Researcher: The target is thioredoxin: MTKYIKDINDTSFDKDVLKSKLPVLVDFWAGWCVPCKTVSIILDEISKKYINKIKIVKINVDLNKIVPEKFNIRGIPTLILFKNGKNIAQKVGSLTKNELISFIDNNI

The starting binder is: SAAEDEALARELLEMTREVRRKYGIPRRNMERYIRRYVRRARENGLSRDEVRQAFAELVEEHGEQLAELRDAPQ

Structure prediction before any mutation:
């Protein structure tokens, strides 16, 4: 995982996501989730492209229960883009690198 | 089998010795988490070798996240 992607938890979500000045892409994942690994690799690959444009954070749904329940996360991987504290776009399931870039670019 | 899954859980627990010491994670809390992890992984179709590899990667790349188990029995 690159230095540009941060692991967060239930207690830091408000500060790191909801109160962020930049849009925040949140990756909901678990270690036993094979397609989550694909998304994680793609996020590492693109993270430098989005320096100063978005924050990218990851929250493990096995180790954190409050945030996933609050946002009704029913399947993983799930990506949610937050802007000004609001969920403005969501994608459930794996996606290609180009699909992830489009997901981000079309919503920021 | 259940016996093989239990043996795997004990093996995974040994992988966490350093992380448990570093972050003060009670052995019982980690055991409970690991049993749940193995169950979910097997339910999602991972072989025991795949579970072993995925958990080792979790410990190596995201070990600090396991500190969440310090106080929470979830």
């Amino acid at each position: 995982m690159t230095k540009y992607i941060k692991d967060i938890n239930d207690t830091s979500f408000d500060k790191d996501v909801l109160k962020s000045k930049l849009p925040v892409l949140v990756d909901f994942w678990a270690g036993w989730c094979v397609p989550c690994k694909t998304v994680s690799i793609i996020l590492d690959e693109i993270s430098k492209k989005y320096i100063n444009k978005i924050k990218i954070v990851k929250i493990n749904v096995d180790l954190n229960k409050i945030v996933p329940e609050k946002f009704n996360i029913r399947g993983i991987p799930t990506l949610i883009l937050f802007k000004n504290g609001k969920n403005i776009a969501q994608k459930v399931g794996s996606l290609t690198k180009n699909e992830l870039i489009s997901f981000i670019d079309n919503n920021i | 089998s259940a016996a093989e899954d239990e043996a795997l859980a004990r093996e995974l627990l040994e992988m966490t010795r350093e992380v448990r010491r570093k972050y003060g994670i009670p052995r019982r809390n980690m055991e409970r988490y690991i049993r749940r992890y193995v169950r979910r992984a097997r339910e999602n179709g991972l072989s025991r070798d795949e579970v072993r590899q995925a958990f080792a990667e979790l410990v190596e790349e995201h070990g600090e996240q396991l500190a969440e188990l310090r106080d929470a029995p979830q």

Modeller: All structures and binding outcomes here are computed predictions, not measurements.

Researcher: If we introduce A54F, should we expect the binder to improve?

Modeller: No, expect a decline. Ala54 in helix 3 only grazes target Gly31. Phenylalanine adds a large ring, but the mutant has no reliable docked structure, so the cause is unclear.

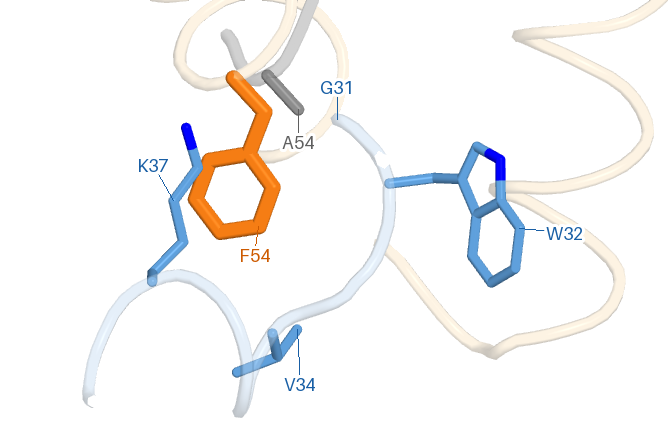
A54F, with the old side chain gray, the new one orange, and target Gly31, Trp32, Val34 and Lys37 blue. Throughout, dashed lines are the polar contacts of just the one model drawn; the description keeps to bonds found in a majority of the models.

Researcher: How should A54K+E57Q+E68R rank against the incumbent, still the starting design?

Modeller: Far below it in predicted binding. Besides enlarging Ala54, it removes two acids: Glu57, which forms a salt bridge with target Lys37, and Glu68 in helix 4, which hydrogen-bonds to target Asn9. Added positive charge near Lys37 may hurt, though the new contacts are uncertain.

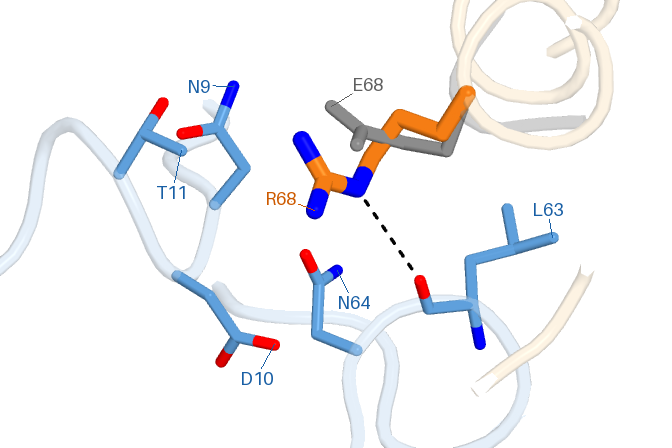
E68R beside target Asn9, Asp10 and Leu63.

Researcher: Is it correct that Y33R+A54Q+E68T outperforms the incumbent?

Modeller: No, it is predicted to underperform badly. Tyr33 in helix 2 lies against target Asp62 and Leu63, and Glu68 also touches that leucine. Flexible arginine and short threonine may cover it poorly, but no trustworthy complex emerges to separate their effects from Gln54's.

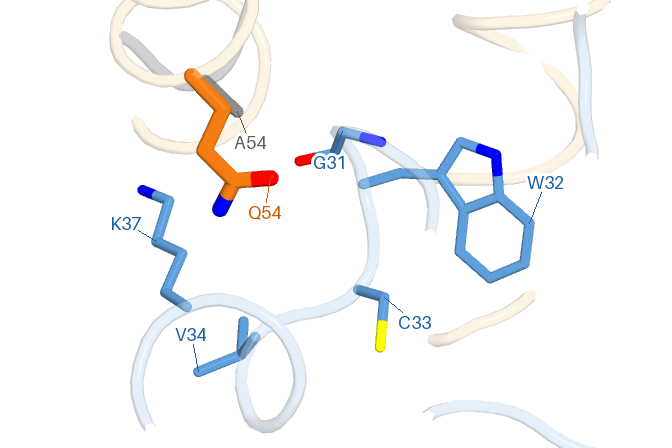
A54Q overlaid on the earlier design's pose, near target Gly31, Trp32 and Val34.

Researcher: What does E64D do to binding?

Modeller: It leaves predicted binding about the same. Neither acid at this helix 4 position keeps contact with the target, so the shortening probably matters little. The incumbent stays.

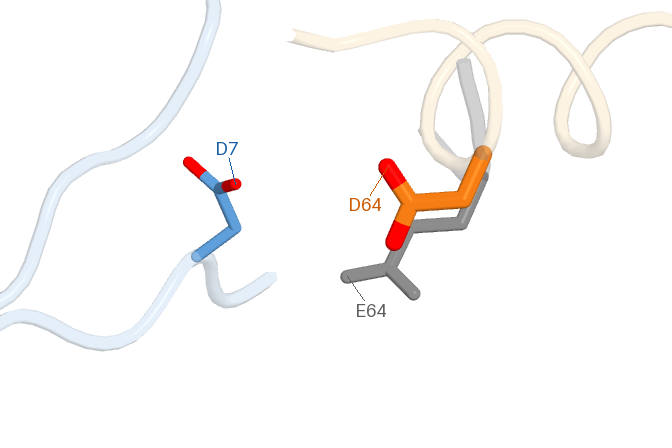
E64D with target Asp7.

Researcher: Should we expect an improvement from L46F+L58Y+Q65E?

Modeller: No, expect a steep decline. The binder's loop residue Leu46 meets target Val34, Leu58 meets target Trp29, and Gln65 rests against target Asp7. The mutant cannot be placed reliably, so crowding by the rings or repulsion between Glu65 and Asp7 are only possibilities.

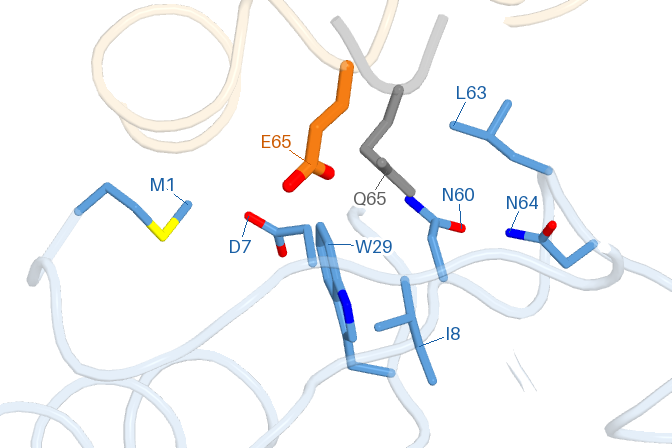
Q65E near target Asp7, Trp29 and Leu63.

Researcher: Where should Y37W rank against the incumbent?

Modeller: Far above it in predicted binding, making it the new incumbent. Tyr37 in helix 2 contacts target Gly31 and Trp32 and hydrogen-bonds to the glycine's backbone. Tryptophan gives up that bond but keeps both contacts, while binder Tyr33 gains a hydrogen bond to target Asp62. The broader ring plausibly covers this patch better, since glycine has no side chain in the way.

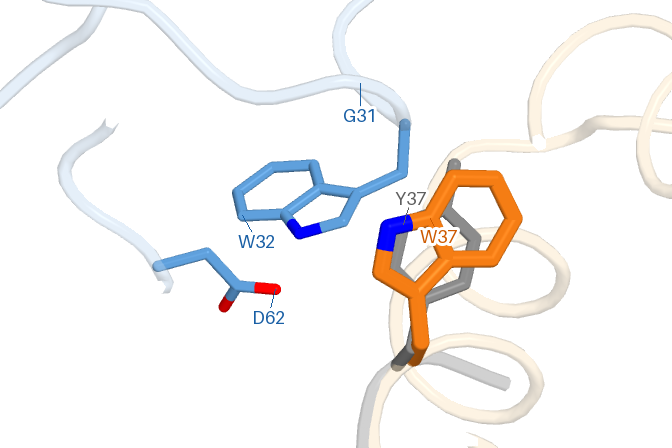
Y37W with target Gly31, Trp32 and Asp62.

Researcher: Does E61Q outperform this incumbent?

Modeller: No, it is predicted to underperform. Glu61 in helix 3 only brushes target Met1 and Asp7, and glutamine holds no lasting contact. Binder Gln65 gains a hydrogen bond to Asp7, but binder Arg40 loses its salt bridge to target Asp62, so the cost may be indirect.

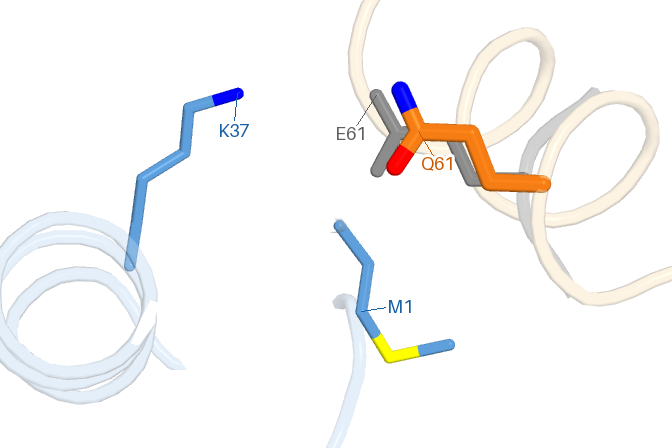
E61Q with target Met1 and Lys37.

Researcher: Explain what N44T+L58F+L69F does to binding.

Modeller: It greatly impairs predicted binding. The three positions keep their respective target partners, Trp32, Trp29 and Leu63, and Phe58 also reaches target Gly31. Binder Tyr33 loses its hydrogen bond, while Glu61 gains a salt bridge to target Lys37. These mixed changes do not explain so large a drop.

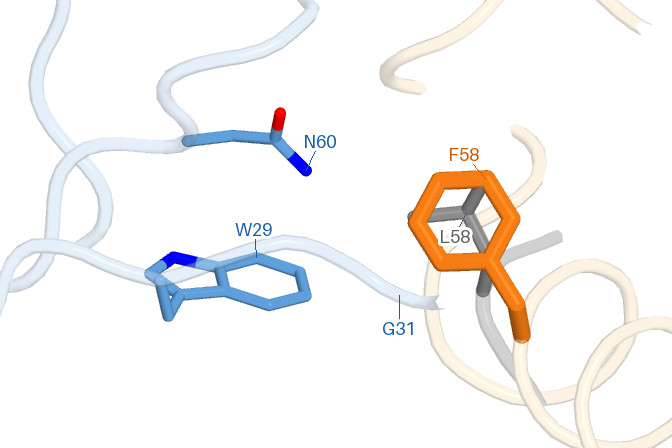
L58F beside target Trp29, Gly31 and Asn60.

Researcher: If we introduce H62Q, should the binder improve?

Modeller: No, expect a decline. His62 in helix 3 touches target Met1 and Trp29 and hydrogen-bonds to target Asp7. Here glutamine retains only Trp29, and binder Tyr33 loses its bond to target Asp62. Those missing polar contacts may account for the result.

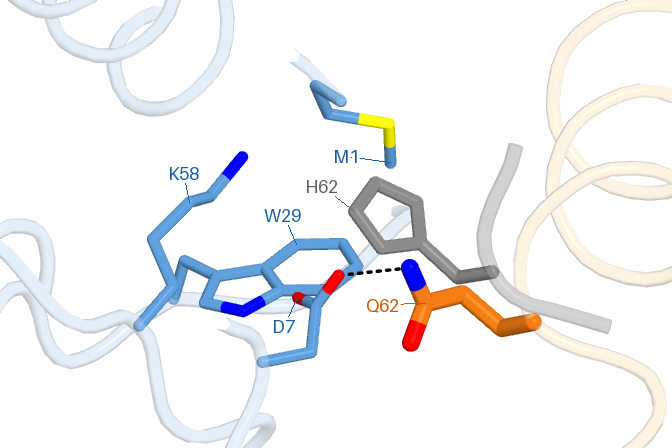
H62Q with target Met1, Asp7 and Trp29.

Researcher: How should E57R+H62F+E68M rank?

Modeller: Far below the incumbent in predicted binding. Arg57 forfeits the salt bridge to target Lys37. Phe62 and Met68 both touch target Leu63, but lose the hydrogen bonds to target Asp7 and Asn9. Nonpolar contact apparently fails to compensate, though no single mutation can be blamed.

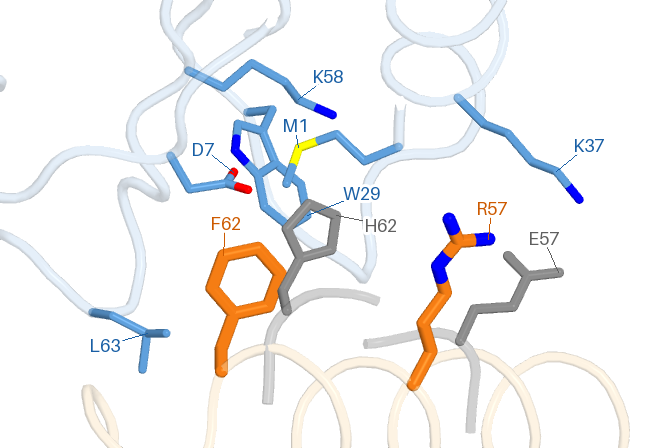
H62F and E57R with target Asp7, Trp29, Lys37 and Leu63.

Researcher: Is it correct that Y33F+A54F+L58F outperforms the incumbent?

Modeller: Yes, it is predicted to, and all three mutations carry forward. Where alanine hardly reached the target, Phe54 contacts its Trp32, Val34 and Lys37. Phe33 stays against target Asp62 and Leu63 without the hydroxyl's hydrogen bond, and Phe58 stays on target Trp29. Binder Ala41 and Leu46 settle onto Trp32, while His62 loses its bond to target Asp7. A54F alone hurt the starting design, so its value seems to depend on the surrounding binder residues.

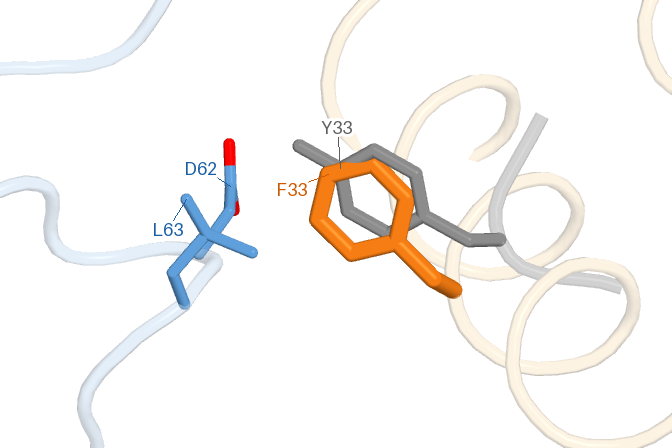
Y33F beside target Asp62 and Leu63.

Researcher: What does E68P do to binding?

Modeller: Predicted binding is essentially unchanged, and Glu68 stays. Proline drops the hydrogen bond to target Asn9, and binder Leu69 leaves target Leu63, suggesting both contacts are dispensable here. Proline usually disrupts helices, but may be tolerated this near the chain's end.

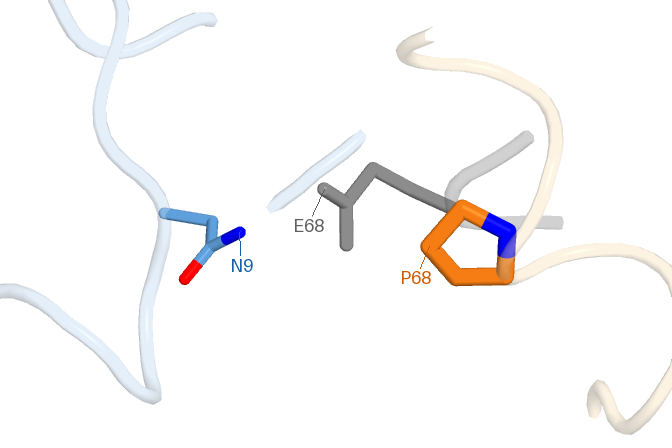
E68P with target Asn9.

Researcher: Should we expect W37H+L46V+H62V to improve the binder?

Modeller: No, expect a large decline. All three side chains shrink: Trp37 over target Gly31 and Trp32, Leu46 on that same tryptophan, and His62 on target Trp29. Less buried surface is a reasonable guess, although there is no dependable binding geometry to inspect.

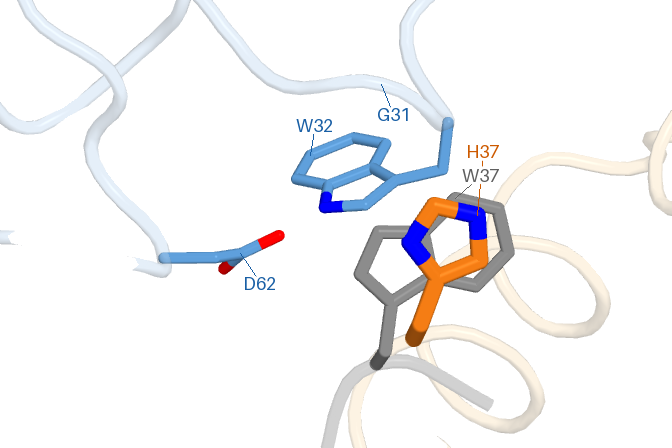
W37H with target Gly31, Trp32 and Asp62.

Researcher: Where should F33Y+N44M+Q65Y rank?

Modeller: Far below the incumbent, by prediction. Tyr33 and Met44 keep their predecessors' partners. Tyr65 trades a hydrogen bond to target Asp7 for bonds to target Asn64 and the backbone of Ile8 and Asn60. Meanwhile, binder Ala41 and Leu46 lose target Trp32. Gains at one edge may be outweighed by looser packing at another.

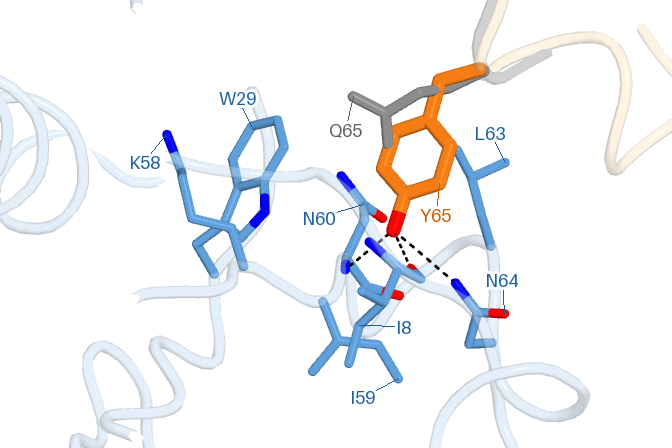
Q65Y among target Ile8, Trp29, Asn60, Leu63 and Asn64.

Researcher: Does F54T+H62V+L66Y outperform the incumbent?

Modeller: No, it is predicted to fall far short. Thr54 merely skims target Trp32 and Val34, Val62 loses target Trp29, and Tyr66 lacks even leucine's faint contact with target Leu63. Small, beta-branched side chains probably fill the space poorly, and they also suit helices less well.

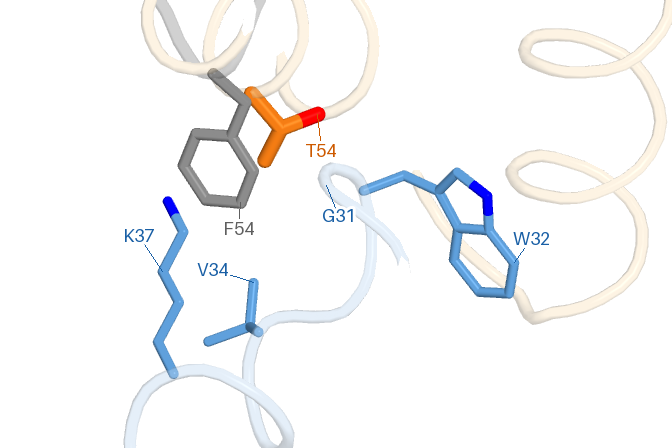
F54T near target Gly31, Trp32, Val34 and Lys37.

Researcher: Explain what F33K+L46I+E68T does to binding.

Modeller: It sharply weakens predicted binding. Lysine replaces the ring on target Asp62 and Leu63, isoleucine reshapes the side chain meeting target Trp32, and threonine shortens the one reaching target Asn9. Losing the ring may matter, but without a credible docked arrangement the cause stays open.

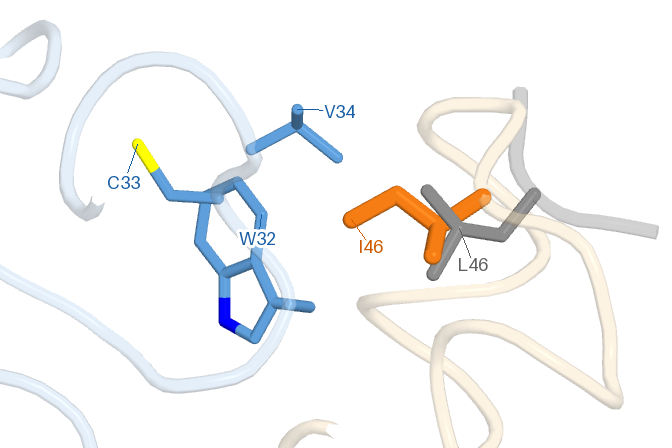
L46I beside target Trp32, Cys33 and Val34.

Researcher: If we introduce A41W+F54E+Q65W, should we expect improvement?

Modeller: No, expect a severe decline. Binder Ala41 and Phe54 both touch target Trp32, and Gln65 hydrogen-bonds to target Asp7. The new tryptophans could crowd these sites, and glutamate brings charge to a largely nonpolar patch, though the mutant's placement is too uncertain to confirm either explanation.

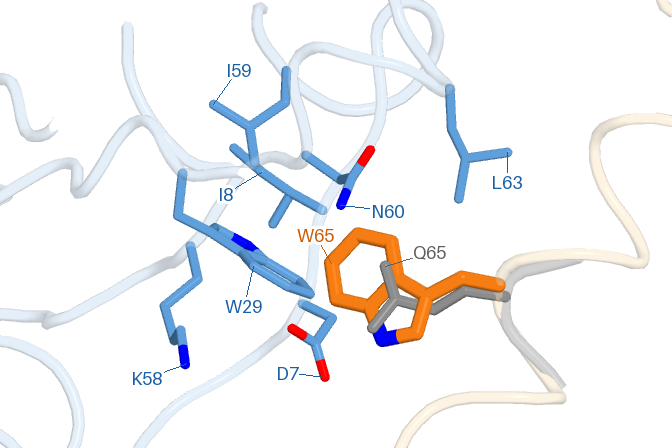
Q65W overlaid on the earlier design's pose, near target Asp7, Trp29 and Leu63.

Researcher: How should V51I+H62Q+L66F rank against the incumbent?

Modeller: Above it in predicted binding, so it takes over. Phe66 rests on target Leu63, which leucine only grazed. Gln62 keeps target Trp29, adds Leu63 and hydrogen-bonds to target Asp7, a bond missing in the earlier H62Q mutant. Binder Phe58 extends to target Gly31 and Leu63, while position 51 has no stable target contact before or after. Fuller packing around Leu63 may explain the gain, but the credit belongs to the combination.

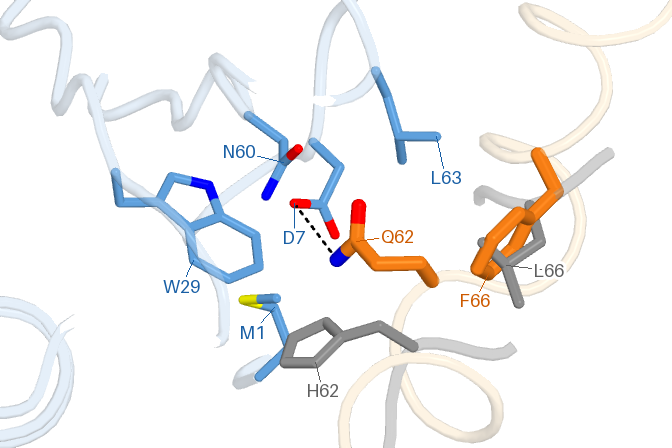
H62Q and L66F with target Asp7, Trp29 and Leu63.

Researcher: Which design is best overall?

Modeller: The one carrying Y33F+Y37W+V51I+A54F+L58F+H62Q+L66F, predicted to bind far better than the start: SAAEDEALARELLEMTREVRRKYGIPRRNMERFIRRWVRRARENGLSRDEIRQFFAEFVEEQGEQFAELRDAPQ

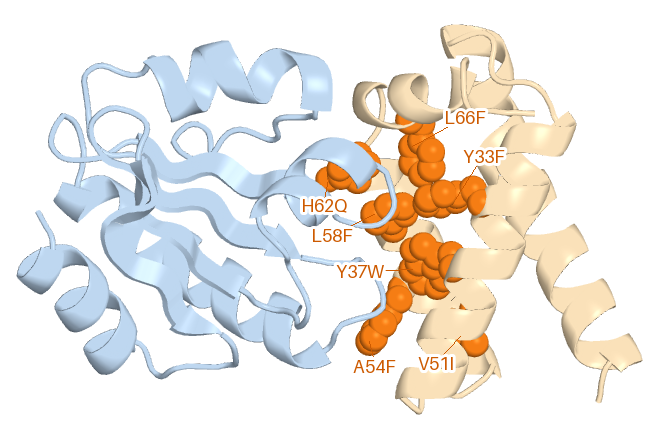
The final complex, with the target pale blue, the binder pale orange and side chains changed from the start as orange spheres.

Researcher: What does this target want from a binder?

Modeller: The predictions favor aromatic cover over two neighbouring patches. At target Gly31, Trp32 and Val34, binder Trp37 gives the only gain traced to a single mutation, supported by Phe54, small Ala41 and aliphatic Leu46. At target Trp29 and Leu63, the favored design uses Phe33, Phe58 and Phe66.

Polar partners border these patches: binder Arg40 for target Asp62, binder Glu57 for target Lys37, and a hydrogen-bond donor at binder position 62 for target Asp7. Binder positions 64 and 68 each tolerate a substitution without benefit.

The predictions disfavor combinations that shrink or charge the rings at binder positions 33, 37 and 54, remove the acid at 57, or put an acid or bulky ring at 65. They also caution against judging a mutation out of context: A54F and H62Q each lower predicted binding alone, yet both belong to the best design.